Designing a nanobody against a dsDNA-mimic protein

The target was a dsDNA-mimic protein from Marinobacteraceae: MQVRFTAKPEHQEAWKTILNGLCEDFESGMAFQDRMLEHFGEEVDACLEELLESWGTEVFYVETWEQEGNRFLFEIPATSDWEDLVEDLKKLFLLCPVSDLVIEFIPDGDE

The starting nanobody, numbered sequentially along its chain, was: QVQLVESGGGLVQPGRSLRLSCAASGYPLSNYSTAWYRQAPGKQRELVASIGRYGRIKYADSVKGRFTISRDNGKNTVYLQMNSLKPEDTAVYYCNVWFGTYWGQGTQVTVSS

Computed backbone of the complex, before any changes:
Amino acid sequence: MQVRFTAKPEHQEAWKTILNGLCEDFESGMAFQDRMLEHFGEEVDACLEELLESWGTEVFYVETWEQEGNRFLFEIPATSDWEDLVEDLKKLFLLCPVSDLVIEFIPDGDE
Amino acid sequence: QVQLVESGGGLVQPGRSLRLSCAASGYPLSNYSTAWYRQAPGKQRELVASIGRYGRIKYADSVKGRFTISRDNGKNTVYLQMNSLKPEDTAVYYCNVWFGTYWGQGTQVTVSS
């Protein structure tokens, strides 16, 4: 799945740190949740906690990510339940908030 | 970095109680989701109980009303109170932190006549 959004200017470095950690250092997974709490607050963190309980940590294995100014693009694994996952992810990102949010299932053949 | 030590397992008769403890070092448990899993011989590891960062508690259907998960932040320890134990509760019990990421060594619980 591909995720794209525009971040607020004040959140640009936060998102860079978060996505880099999810891509390169996912073994430090608790740090991801702590960074989300630190930068976006308790409402975002509570939503994230529920998402992790429902989907596990694997949905946040960022395969690749790119940044152009305040625009972010990243790819995460997809599952057969991707439609429900998309709705739960939208709930999370809109609370941060981000703008111009697009989450797409990108078919790449059989998994 | 993260170290988890389970204790409190043993051999008990059906209908008796045990309390398992999971002590953590290297970070505070109160900030992270913590869970008890169990694995019986020849079976997959299954969730028994979890307690989230914000105190949300979940139980497997097979243990609801008999087991209680709790957390003592002052001792950095999570507990599993197991009442009305049955032979089917026999398993190795594992402490887990953060959705399957960090695991203890396990403690054996055997419920037998």

All structures and binding effects here were computed, and only experiments could confirm them.

Round 1. We began with Arg53His, in the binder's CDR2. The starting design had no reliable placement on the target, so Arg53 had no known partners. The swap was predicted to weaken binding. The variant was no easier to place, but histidine is shorter than arginine and mostly uncharged, which may be a handicap against so acidic a protein.

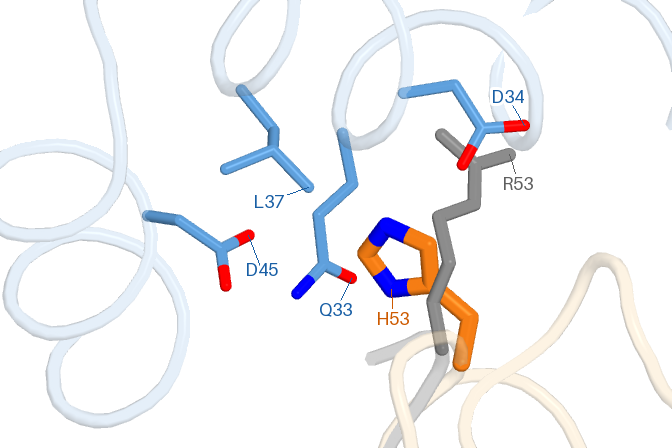
Arg53His near target Gln33, Asp34 and Asp45, with the old binder laid onto the new pose, the old side chain gray, the new one orange and target residues blue. The close-ups each come from a single predicted structure, whose polar contacts are dashed; the description keeps to bonds found in a majority of the models.

Round 2. Lys58Arg exchanged one positive side chain for another in CDR2, again with no established contacts. Introduced into the binder, it gave a predicted affinity that was essentially conserved. The binding mode remained uncertain, and we kept the starting design.

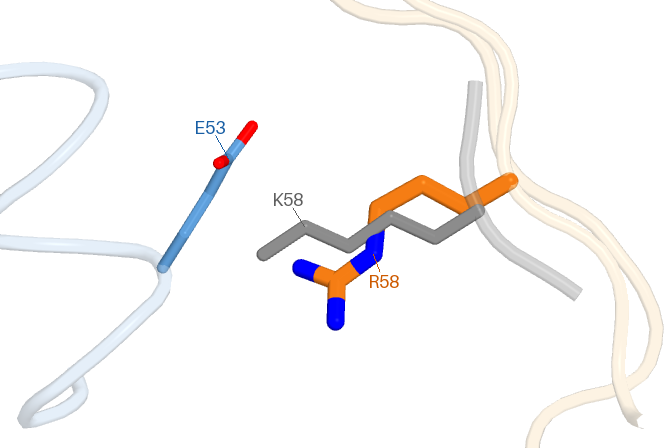
Lys58Arg, shown with target Glu53.

Round 3. Phe99Trp enlarged an aromatic residue in CDR3 whose partners were likewise unknown. With the starting design as the baseline, it lowered the computed affinity. The larger ring may have been harder to accommodate, but there was no dependable structure to check that against.

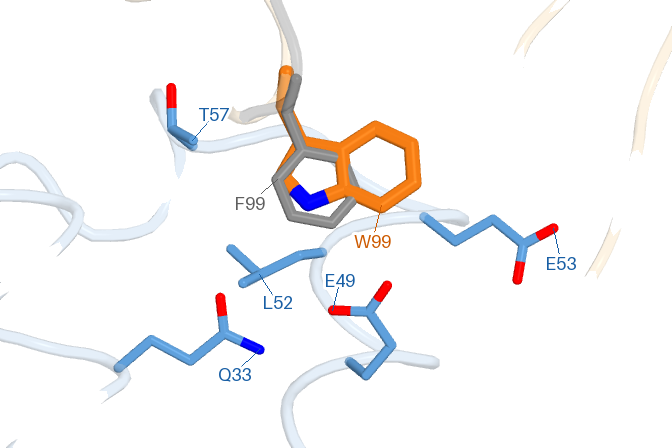
Phe99Trp among target Gln33, Glu49, Leu52, Glu53 and Thr57.

Round 4. Two swaps came together, Tyr27Gln in CDR1 and Tyr102Met in CDR3, and neither tyrosine had contacts we could trust. For predicted binding, the pair was roughly neutral. Removing both rings left the placement unresolved, and we did not keep the swaps.

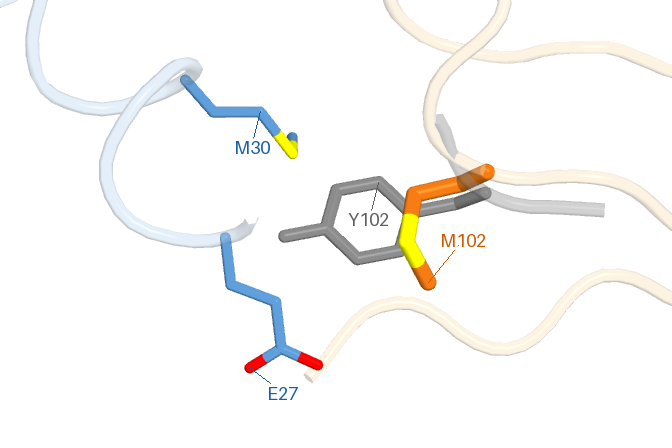
Tyr102Met beside target Glu27 and Met30.

Round 5. Tyr27Phe took only the hydroxyl from that same CDR1 tyrosine, still without known partners. It strengthened predicted binding, and this design became the current lead. The binder now had a defined position, with Phe27 grazing target Met30. A less polar ring may suit a methionine neighbour, although so light a touch hardly explains the gain.

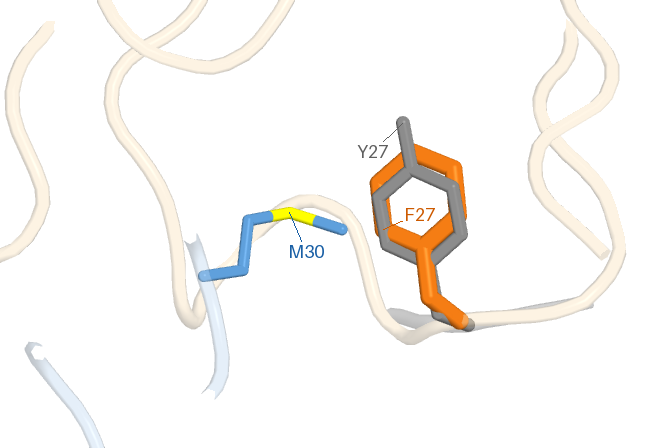
Tyr27Phe next to target Met30.

Round 6. Trp98Asp replaced a large CDR3 ring with a small acid. Trp98 lay against target Gly29, Met30, Gln33, Leu52 and Thr57 and hydrogen-bonded to Gln33. With this swap, the modelled affinity was severely compromised. The binder no longer settled in a definite position, which suggested that this design depended on the tryptophan as an anchor.

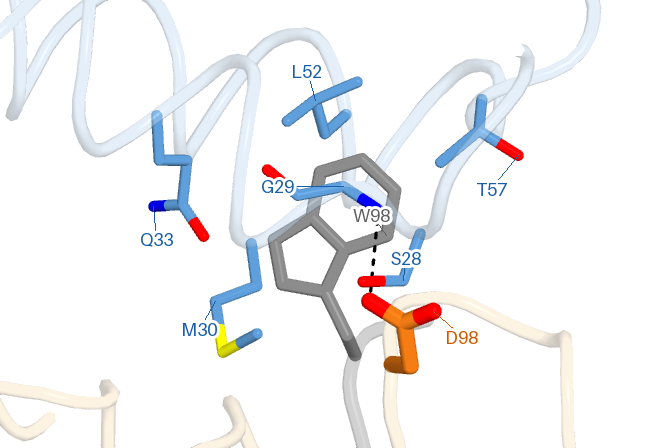
Trp98Asp with target Gly29, Met30, Gln33, Leu52 and Thr57.

Round 7. Ser33Trp added bulk in CDR1, where the serine only brushed target Glu49. Relative to the current lead, it raised the predicted affinity, and we carried it forward. Trp33 rested on target Glu49 and Glu53 and hydrogen-bonded to Glu53. Tryptophan probably suited this spot because its ring can cover the carbon stems of glutamates while its NH meets a carboxylate. CDR2 also engaged further: Ser50 hydrogen-bonded to target Glu53, Tyr54 met Glu42 and Arg56 met Glu50, although Arg53 stopped packing against Asp45.

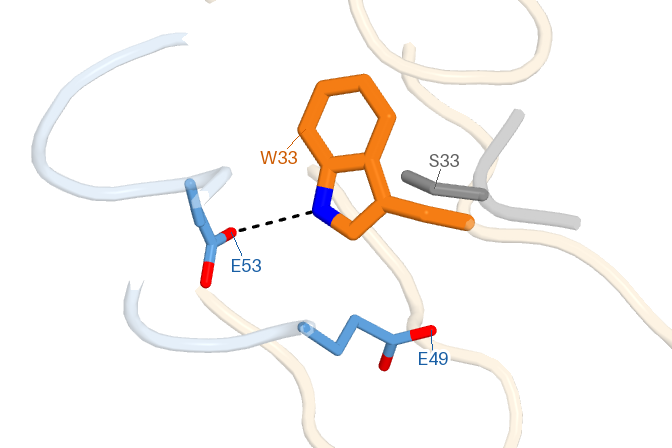
Ser33Trp against target Glu49 and Glu53.

Round 8. Trp98Asp was tried again, now alongside Trp33, with Trp98 touching the same five target residues and still hydrogen-bonding to Gln33. For computed binding, the swap was beneficial, and it joined the current lead. Asp98 touched just target Gly29 and Met30 and hydrogen-bonded to the Met30 backbone. Binder Tyr32 lost its hydrogen bond to target Asp34, and binder Tyr102 came off Met30. The likely lesson was context: once Trp33 supplied another anchor, the ring at 98 could go, and a carboxylate could accept a backbone hydrogen bond near the start of a target helix.

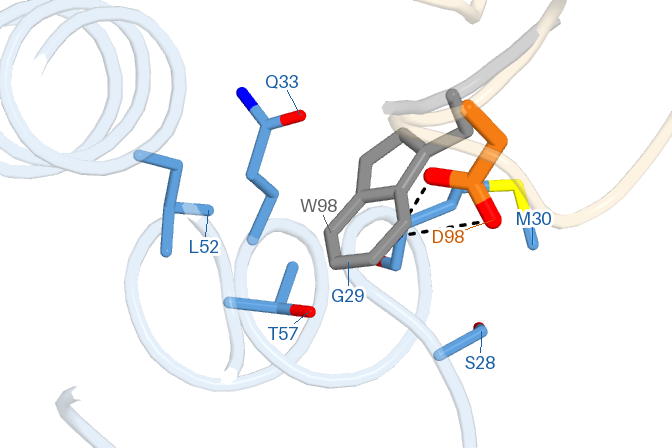
Trp98Asp with target Ser28, Gly29, Met30 and Gln33.

Round 9. Tyr32Phe removed the hydroxyl from a CDR1 ring that leaned on target Met30. It left predicted binding about unchanged, so the current lead stood. Phe32 made the same contact, and the hydroxyl apparently contributed little in this design.

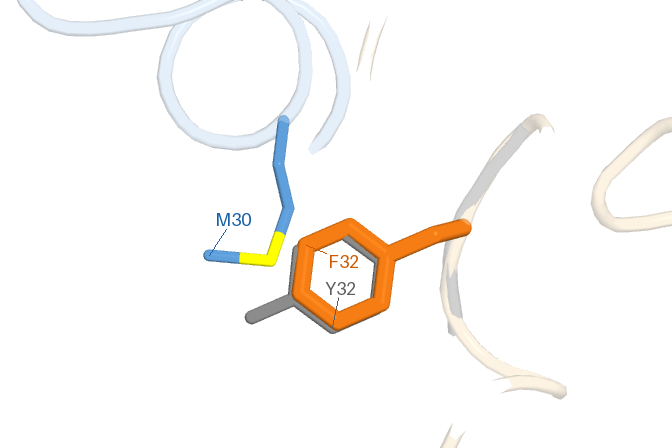
Tyr32Phe beside target Met30.

Round 10. Arg53Lys kept the positive charge at a busy CDR2 position. Arg53 lay along target Gln33, formed salt bridges with Asp34 and Asp45, and hydrogen-bonded through its backbone to Glu49. The resulting affinity was predicted to be badly compromised. Lys53 retained the links to Asp45 and Glu49 but lost Gln33 and Asp34. Charge alone seemed insufficient: arginine's broad guanidinium group can span two carboxylates, whereas lysine's single amine reached only one here.

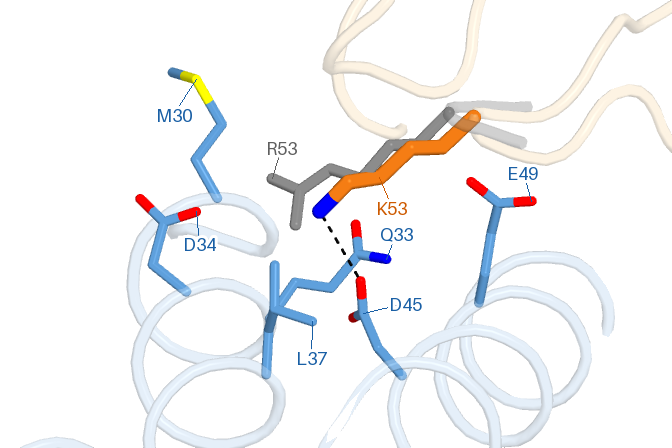
Arg53Lys among target Gln33, Asp34, Asp45 and Glu49.

Round 11. Arg56Gln neutralized another CDR2 arginine, which sat against target Glu50 and formed a salt bridge with it. The swap kept the computed affinity near that of the current lead and was not retained. Gln56 merely skimmed target Glu49, and binder Arg53 slipped off Gln33. Meanwhile, binder Tyr32 touched and hydrogen-bonded to target Asp34, and binder Asp98 gained a bond to the Gly29 backbone. Either these gains compensated, or the salt bridge had been worth little.

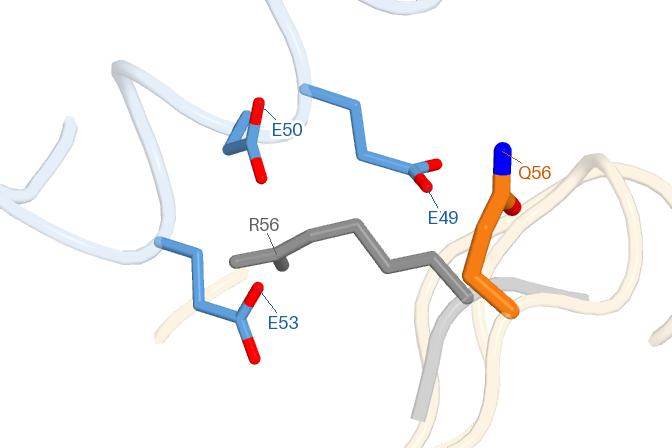
Arg56Gln near target Glu49, Glu50 and Glu53.

Round 12. Gly52Asp introduced an acidic side chain in CDR2, where the glycine made glancing contact with target Glu49. For predicted binding, it was strongly detrimental. The variant could not be placed with confidence. An aspartate here would probably crowd the interface and repel Glu49, and it might also strain a loop shaped around glycine.

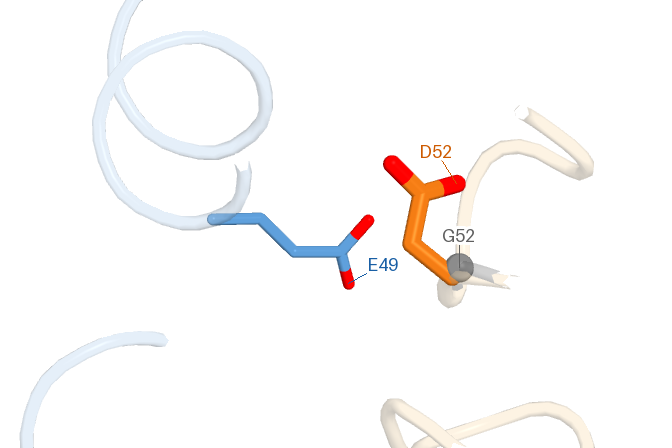
Gly52Asp near target Glu49, with the variant laid onto the earlier design's pose.

Round 13. Ser50Gln in CDR2 was paired with Phe99Met in CDR3. Ser50 hydrogen-bonded to target Glu53, while Phe99 nestled against Leu52, Glu53 and Thr57. Together the swaps greatly weakened modelled binding. No clear binding mode survived. Glutamine may have been too long for the serine's place, or methionine too flexible to stand in for a flat ring, but we could not separate the two effects.

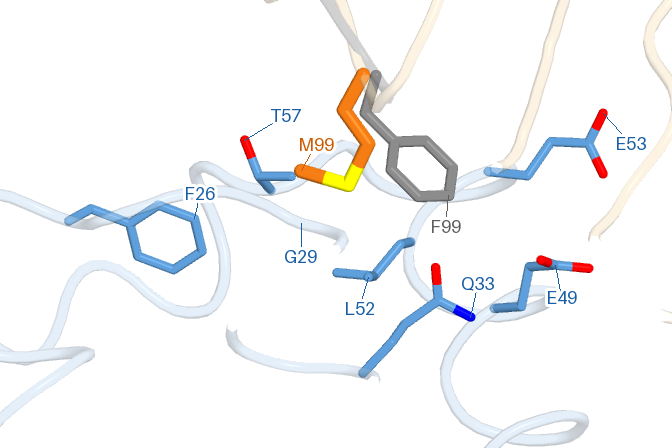
Phe99Met with target Leu52, Glu53 and Thr57, the variant laid onto the earlier design's pose.

Round 14. Pro28Ile changed a CDR1 residue that had no lasting contact with the target. The variant's expected affinity was more or less conserved, and the proline stayed. Ile28 found no steady partner either, so the extra hydrophobic surface presumably had nothing to act on.

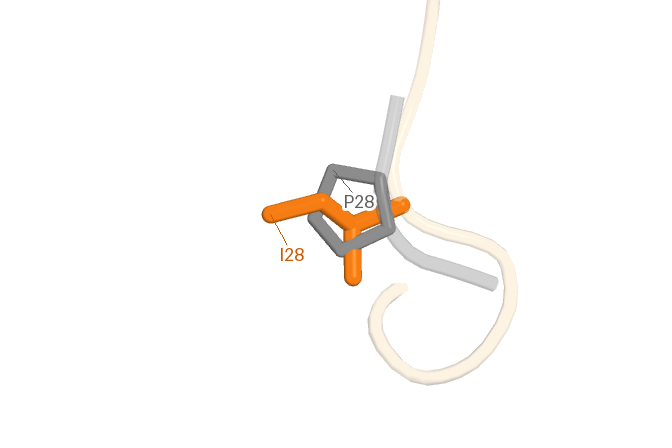
Pro28Ile, with no target residue close enough to be drawn.

Round 15. Arg53Lys returned, together with Arg56Tyr. In the current lead, Arg53 bridged target Asp34 and Asp45, and Arg56 paired with Glu50. The combination sharply lowered the predicted affinity. Lys53 again lost target Gln33 and Asp34, Tyr56 only brushed Glu50 and Glu53, and binder Tyr102 regained Met30. Since Arg53Lys alone had caused a large drop, it could account for this one, and the tyrosine evidently offered no rescue.

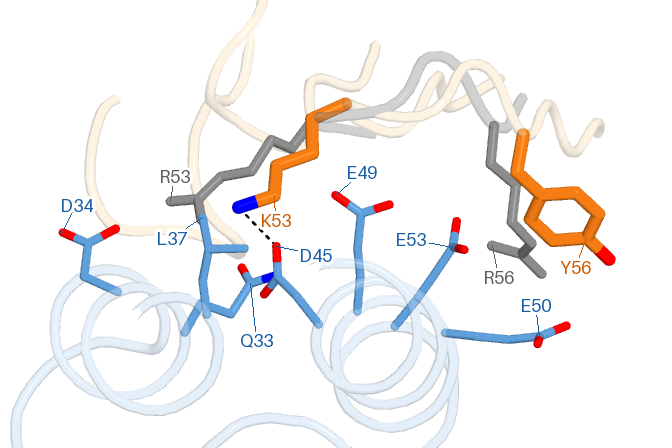
Arg53Lys and Arg56Tyr, with target Asp34, Asp45, Glu50 and Glu53.

Round 16. Tyr54Arg in CDR2 came with the reversion Asp98Trp. Tyr54 covered target Glu42, Asp45 and Ala46 and hydrogen-bonded to Asp45, while Asp98 touched Gly29 and held the Met30 backbone. For computed binding, the pair was detrimental. Arg54 formed salt bridges with Glu42 and Asp45 but left Ala46, and Trp98 recovered its former contacts. Binder Tyr32 and Arg53 gained contacts with target Asp34 and Asp45, respectively, whereas binder Ser50 lost Glu53 and Phe99 lost Thr57. Undoing the gain of round 8 may explain the decline, so the arginine's own effect remained uncertain.

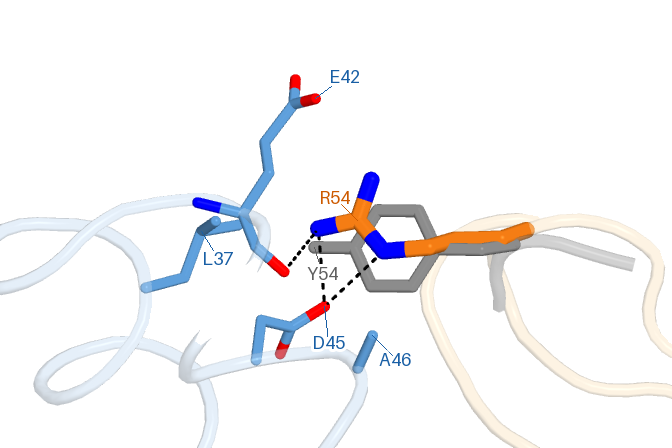
Tyr54Arg with target Glu42, Asp45 and Ala46.

Round 17. Tyr32Asp in CDR1 was combined with Thr101Leu in CDR3. Tyr32 rested on target Met30, and Thr101 just reached Ser28. The pair strengthened predicted binding and was carried forward. Asp32 still touched Met30, while Leu101 lay against Glu27 and Ser28 in a target loop. Binder Asp98 no longer packed against target Gly29 but hydrogen-bonded to its backbone, and also touched and bonded to Ser28. Binder Phe99 lost target Thr57. A closer fit around this loop was a plausible reason, though neither swap was tested alone.

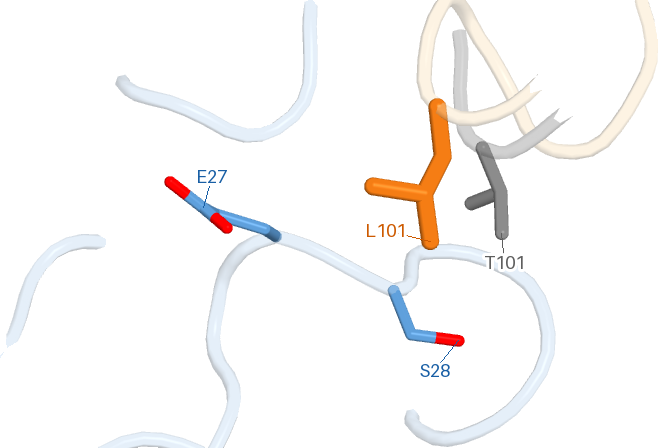
Thr101Leu beside target Glu27 and Ser28.

The design from round 17 was the best overall, with a confidently modelled interface and far better predicted binding than the start. It carried Tyr27Phe, Tyr32Asp, Ser33Trp, Trp98Asp and Thr101Leu: QVQLVESGGGLVQPGRSLRLSCAASGFPLSNDWTAWYRQAPGKQRELVASIGRYGRIKYADSVKGRFTISRDNGKNTVYLQMNSLKPEDTAVYYCNVDFGLYWGQGTQVTVSS

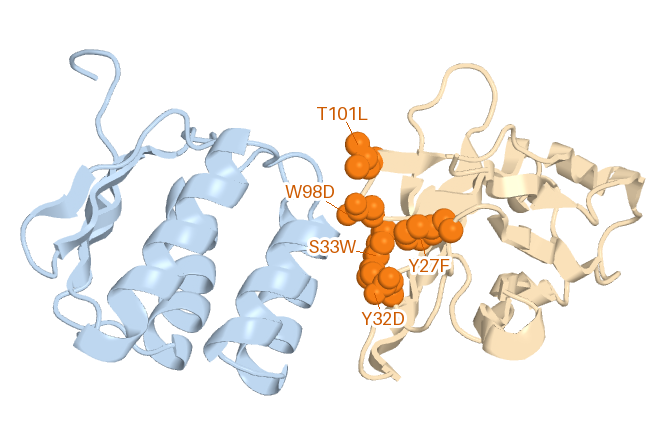
The whole final complex, with the target pale blue, the binder pale orange and side chains that differ from the start as orange spheres.

So what did this target want? On its acidic helices, the predictions favored arginine at binder position 53, spanning target Asp34 and Asp45, and tryptophan at 33, covering Glu49 and Glu53. Around these, they supported keeping the binder's small Gly52 and Ser50, Tyr54 over target Glu42, Asp45 and Ala46, and Phe99 against Leu52 and Glu53, although positions 50 and 54 were only changed in pairs. Along target Glu27 to Met30, they favored a small hydrogen-bond acceptor, Asp98, once Trp33 was present, and then Asp32 and Leu101 together. Phe27 was favored too, though it had no steady contact in the final model.

The predictions argued against lysine or histidine at binder position 53, an acid at 52, and removing Trp98 before another anchor existed. They were largely indifferent to the single swaps at 28, 56 and 58. Even on this acidic target, they favored charges in particular places: one arginine was dispensable, another was crucial, and a well-positioned aspartate helped.